# Designing a minibinder for a GNAT family acetyltransferase

This site asks a binder to satisfy opposite charges while also covering aromatic rings. On the target, a GNAT family acetyltransferase from a Lachnospiraceae bacterium, acidic and basic side chains lie among tyrosine, phenylalanine and exposed strand backbone. Covering a polar group costs it its water, so the binder must offer another partner.

Target sequence: MIQTDMLHRPNLNYIKKERFTGSLNGLRYAIYKEVRDEEHTVLMACSYPEPFCFEKTPEEQKKYKEFEFSEEGLNEAINWLGSEE

Starting binder, 89 residues: SYYNMSAEEKEKKLKKKVPESELEKAAKKLGVPDAESLISYLKELVDLYAATGEIIYTSTYLKAIAKKAKSNKELMDILYIIKNVLANQ

The two are predicted to dock like this:
Amino acid sequence: MIQTDMLHRPNLNYIKKERFTGSLNGLRYAIYKEVRDEEHTVLMACSYPEPFCFEKTPEEQKKYKEFEFSEEGLNEAINWLGSEE
Amino acid sequence: SYYNMSAEEKEKKLKKKVPESELEKAAKKLGVPDAESLISYLKELVDLYAATGEIIYTSTYLKAIAKKAKSNKELMDILYIIKNVLANQ
């Protein structure tokens, strides 16, 4: 599901292994697995501005939101990132 | 299997083919803050290419980079090497 003005959606299997990052216009974003405790895993979404990568972007410029680690949670994360601009 | 390659594996392959000093030079010439940020954009480009079979510039910054690269043969050669290395293995 790729269009020039839509966020690129990773598959859940990718996110299980590593942090996914993408860019759309002036928005950069990351989607990744976050383990909170032994049996609690969430899907984290983060938006941040250009032009630095996730690791080098100051934390005060990042916006985070937590979602269920599931296909539904991933859909909600994409919708939230799209509303961020 | 190329879309099964992890981000770390893709980055390692890129650094093997393009020395760190050349990535820093490219970042400076392209107006990107540093090599790590350049790599992050190029990884996104390769991921999108792996998913769609097309080079798609989804960010304002990538579009500007592509425009500058077209006007400089050396920069185009660097981008071509990076694209081929990341797309082929």

All structures and binding effects here are computed rather than measured, and may be mistaken. Each variant makes replacements in the best design so far and is compared with it.

## The central helix and its neighbors

What do P33F, in a binder loop, and T52I, in helix 3, do?

Prediction: Binding becomes much less likely, by the model. Pro33 originally rests against the target's Pro51 and Phe52, while Thr52 has no steady contact. The variant has no reliable placement. Phenylalanine may be too bulky or leave the loop too flexible, but T52I could also be responsible.

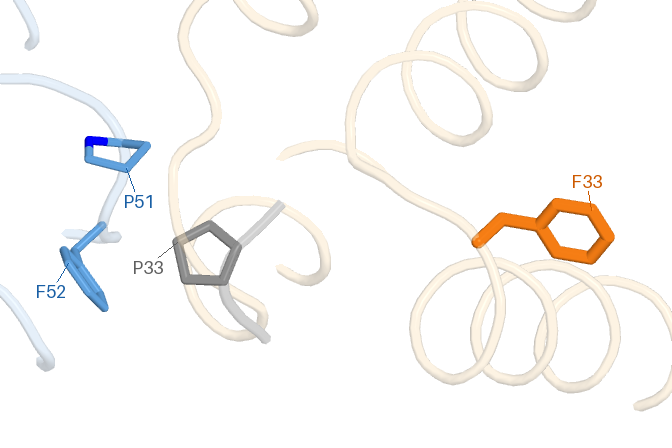
P33F, overlaid on the earlier pose near target Pro51 and Phe52, with the old side chain gray, the new one orange and the target's residues blue. Each close-up shows one of several predicted models, with close polar atoms joined by dashes; the discussion ignores those that don't recur across predictions.

How does helix 3 respond to S40E, Y41F and D47L?

Prediction: The model rates this variant less likely to bind. Glu40 turns serine's hydrogen bond to target Arg28 into a salt bridge, and Leu47 packs against target Tyr14 and Phe20, where aspartate only grazed Tyr14. However, Phe41 lacks the hydroxyl that bonded to target Glu50, and binder Glu44 and Thr58 lose their bonds to the target's Ser23 backbone. These losses may outweigh the gains.

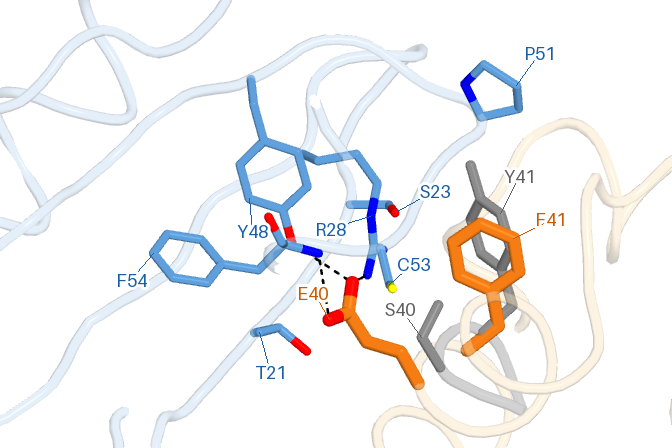
S40E and Y41F near target Thr21, Arg28, Pro51 and Cys53.

What follows from A7P in helix 1, L48N in helix 3 and A64K in helix 4?

Prediction: This combination is more likely to bind, by the model, and all three replacements carry forward. Leu48 merely packed against target His8, whereas Asn48 hydrogen-bonds to it and to the target's Thr21 backbone. Pro7 gives up a backbone bond to target Glu18, and position 64 stays out of steady contact. An amide plausibly suits the exposed strand, though its contribution is not isolated.

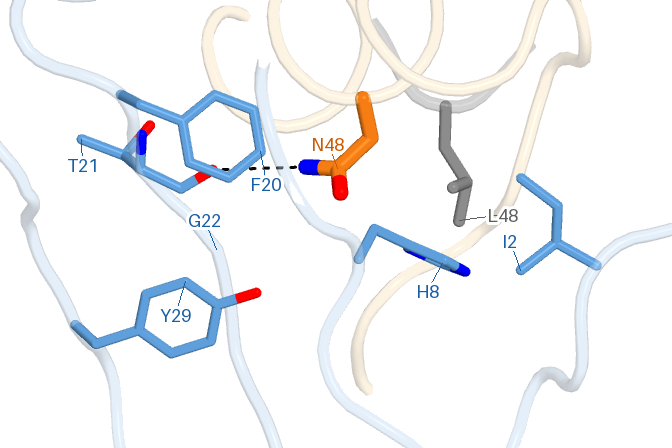
L48N beside target His8, Phe20 and Thr21.

What happens with S40E and K43E, both in helix 3?

Prediction: The modelled chance of binding falls. Glu40 again forms a salt bridge with target Arg28, but Glu43 cannot donate lysine's hydrogen bond to the target's Arg19 backbone. The binder shifts, and its Asp47 leaves target Tyr14. Adding acids beside the binder's Glu44 and Asp47 may concentrate too much negative charge.

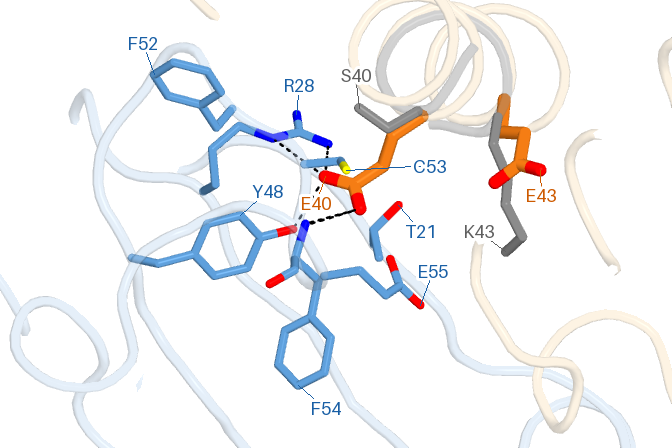
S40E and K43E with target Thr21, Arg28, Tyr48 and Cys53.

How do Y41L and A50N fare in the same helix?

Prediction: The variant is far less likely to bind, and the model cannot place it confidently. Tyr41 had packed against target Arg28 and Pro51 while bonding to Glu50; leucine offers neither a flat ring nor a hydroxyl. Asn50 also puts a polar group where alanine touched target Tyr14. Either change could matter.

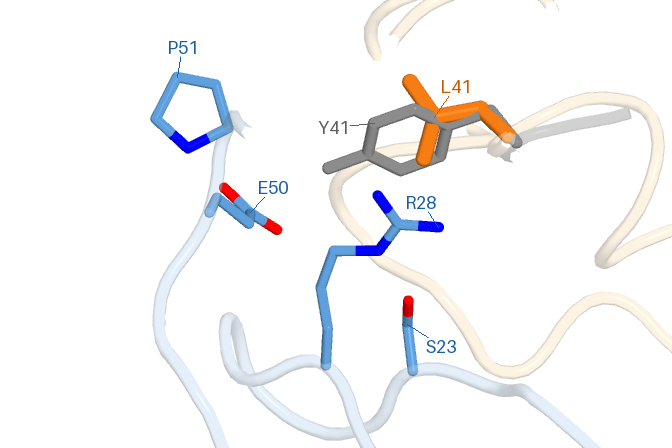
Y41L near target Arg28, Glu50 and Pro51.

What comes of E24K in helix 2 and D47E in helix 3?

Prediction: By the model, binding is less likely. Position 24 makes no steady contact in either form. Asp47 had bonded to target Tyr14 and Thr21 and packed against Tyr14 and Phe20. Of these, Glu47 keeps only the Tyr14 bond, and it sits near the like-charged target Glu18 as the binder shifts. The longer acid may overshoot a snug position.

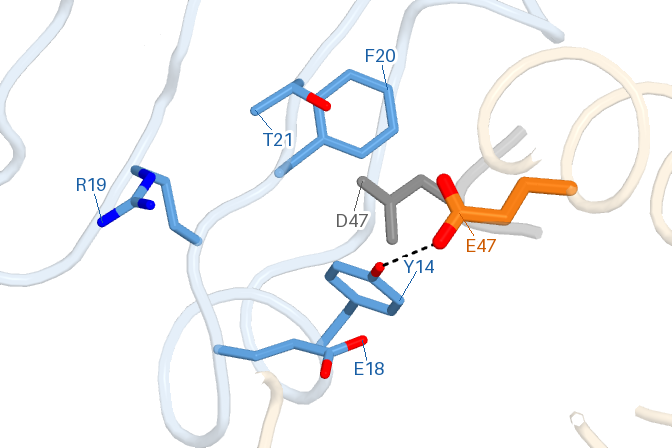
D47E among target Tyr14, Glu18, Phe20 and Thr21.

## The flanking loops and the polar center

What is the effect of the loop replacements P33M and S59R?

Prediction: The computed likelihood of binding drops sharply, with no dependable pose. Methionine replaces the rigid ring against target Pro51 and Phe52. Arginine introduces a long, charged chain where serine just brushed target Ser23 and Glu50. Loop flexibility or crowding could be the cause.

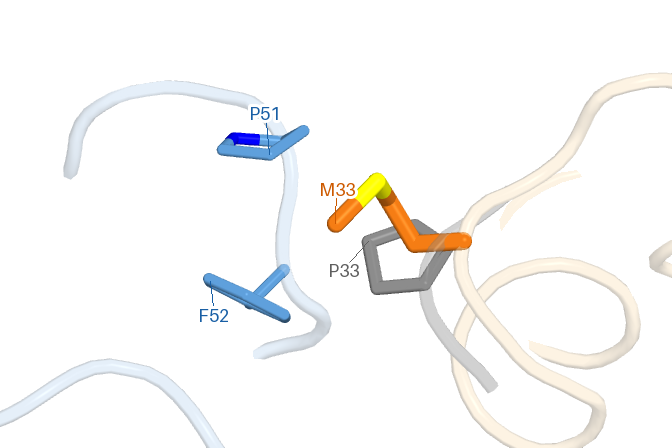
P33M next to target Pro51 and Phe52.

What about I56S in a loop, with K83I in helix 5?

Prediction: The model finds this pair more likely to bind, and both replacements are kept. Ile56 packed against target His8, which Ser56 only skims, and position 83 has no steady contact before or after. The contacts do not explain the gain.

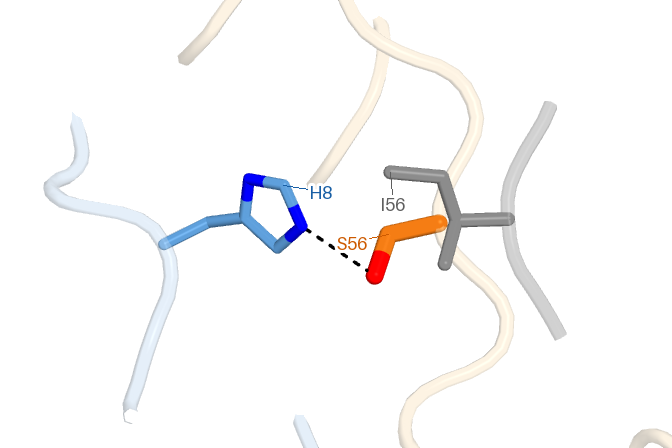
I56S near target His8.

How does the binder take Y41K in helix 3 and Y61F in helix 4?

Prediction: It becomes much less likely to bind, by the model, and has no trustworthy pose. Lys41 could in principle pair with target Glu50, but it removes the ring against Pro51 and brings positive charge near Arg28. Phe61 drops the hydroxyl from a ring that packed on target Glu50 and Pro51. Their effects cannot be separated.

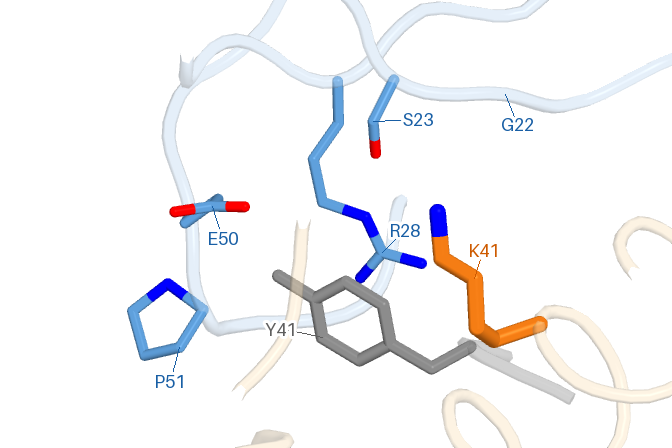
Y41K, overlaid on the earlier pose, with target Arg28, Glu50 and Pro51.

What results from S40D and E44N in helix 3, plus Y61N in helix 4?

Prediction: Modelled binding is far less likely, and the placement is uncertain. Ser40 had hydrogen-bonded to target Arg28, while Glu44 formed a salt bridge with it and bonded to target Ser23. Asn44 is shorter and neutral, and Asp40 may be badly placed to compensate. Asn61 also removes the ring covering target Glu50 and Pro51.

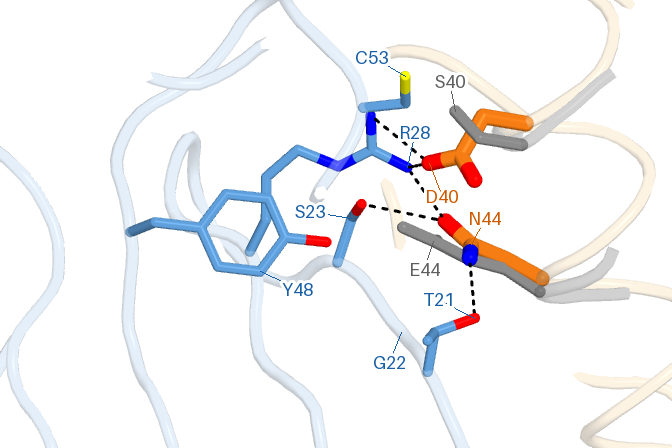
E44N and S40D around target Thr21, Ser23 and Arg28.

## Along the helical face

What do K10N in helix 1, and E36R and N48R in helix 3, produce?

Prediction: The model gives a much lower chance of binding and no credible pose. Asn10 cannot keep lysine's salt bridge with target Glu18, and Arg36 swaps attraction to target Lys56 for likely repulsion. Arg48 may be too large where asparagine met target Phe20 and the Thr21 backbone.

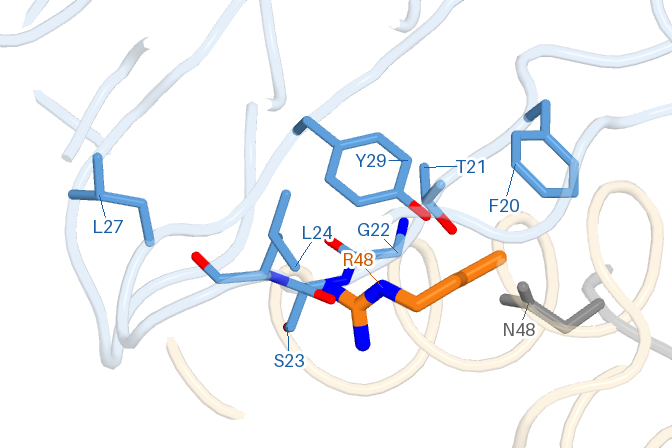
N48R, overlaid on the earlier pose, near target Phe20, Thr21 and Tyr29.

Where do Y41F and D47P in helix 3, with S59Y in a loop, lead?

Prediction: This variant is far less likely to bind, by the model, which settles on no reliable arrangement. Phe41 cannot bond to target Glu50, and Tyr59 adds bulk where serine hardly touched. Pro47 removes the group that bonded to target Tyr14 and Thr21 and, lacking a backbone NH, may distort the helix.

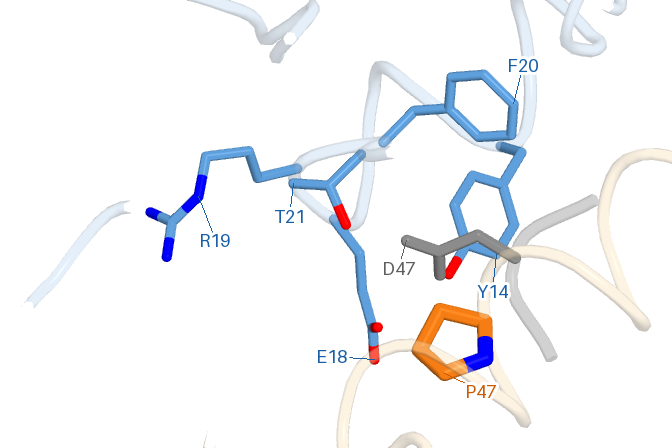
D47P beside target Tyr14, Phe20 and Thr21.

What changes with V18I in a loop and Y41F in helix 3?

Prediction: Binding is less likely in the model. Position 18 has no steady target contact either way. Phe41 retains the packing on target Arg28 and Pro51 but loses the hydrogen bond to Glu50. This is the clearest suggestion that the hydroxyl matters, although an indirect effect of V18I remains possible.

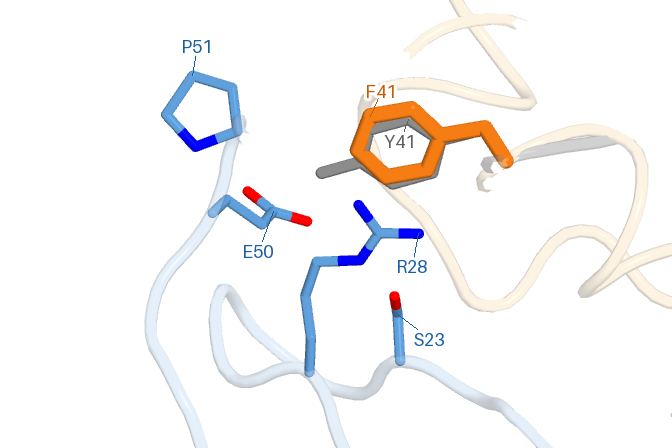
Y41F with target Arg28, Glu50 and Pro51.

How do P33D in a loop and A50F in helix 3 turn out?

Prediction: The model considers binding much less likely. Asp33 still touches target Phe52 but leaves Pro51, and Phe50 fails to keep alanine's contact with target Tyr14. A charged group probably suits the nonpolar patch poorly, and a larger side chain does not guarantee more packing.

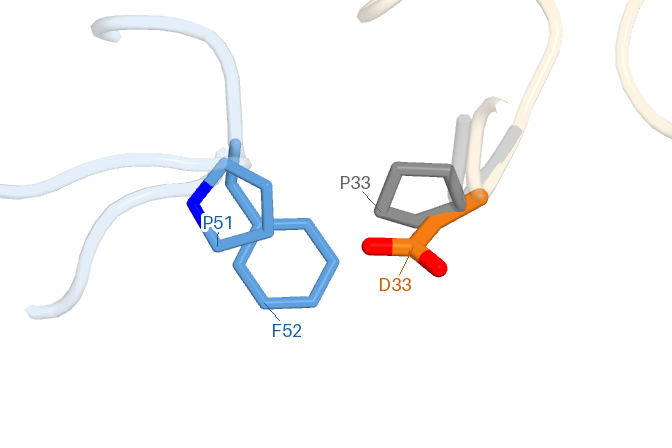
P33D beside target Pro51 and Phe52.

What is the result of Y41D and K43L in helix 3?

Prediction: The modelled prospect of binding falls steeply, leaving no convincing pose. Asp41 puts an acid where tyrosine donated a hydrogen bond to target Glu50, inviting repulsion. Leu43 cannot reproduce lysine's bond to the target's Arg19 backbone.

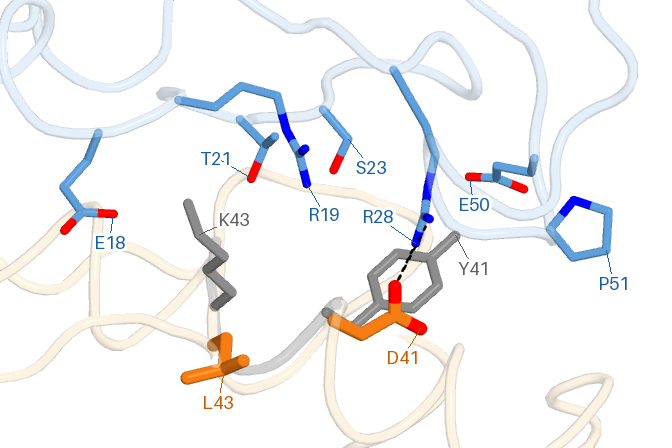
Y41D and K43L near target Arg19, Arg28, Glu50 and Pro51.

What follows from K13I in helix 1 and Y80N in helix 5?

Prediction: By the model, the variant is more likely to bind, and both replacements stay. Neither position steadily touches the target before or after. Elsewhere, binder Asn4 gains packing on target Lys17 and Asn48 on His8, while Ala51 loses it on Tyr14. Any benefit is presumably indirect.

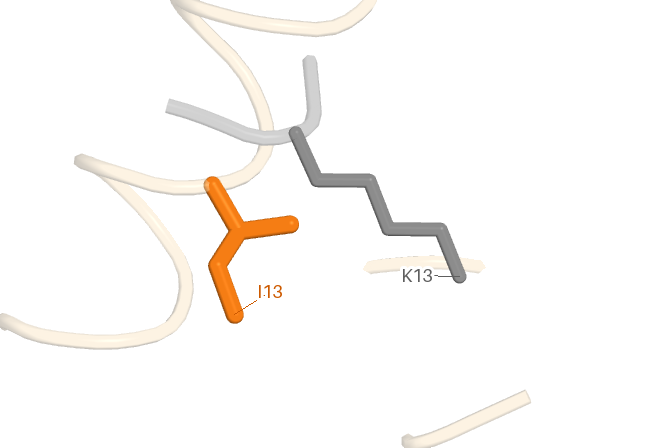
K13I, with no target residue close enough to be drawn.

## What this target wants from a binder

The best design overall carries A7P, K13I, L48N, I56S, A64K, Y80N and K83I. The model places it confidently and rates it far more likely to bind than the starting design.

Final sequence: SYYNMSPEEKEKILKKKVPESELEKAAKKLGVPDAESLISYLKELVDNYAATGEISYTSTYLKKIAKKAKSNKELMDILNIIINVLANQ

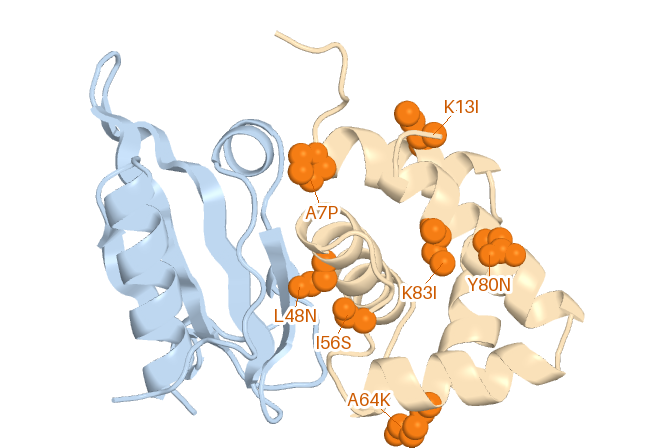
The whole final complex, with the target pale blue, the binder pale orange and side chains that differ from the start as orange spheres.

The predictions favor an interface carried by helix 3, although replacements always came in groups, so individual preferences are inferred. At its center, binder Tyr41 supplies a ring for target Arg28 and Pro51 and a hydroxyl for Glu50; every variant replacing it fares worse. Small, polar Ser40 and acidic Glu44 partner target Arg28. Short Asp47 and Asn48 bond to the target's Thr21 backbone, and compact Ala50 meets its Tyr14.

Around this core, the predictions favor keeping binder Pro33 against target Pro51 and Phe52, and Tyr61 against target Glu50 and Pro51. Charges are complementary: binder Lys10 and Lys43 face target Glu18, while binder Asp34 and Glu36 face target Lys56.

The modelled results argue against acids at binder positions 40 and 43, bulky side chains at 48, 50 and 59, proline within helix 3, and reversing paired charges. They also suggest that positions outside the interface are worth exploring.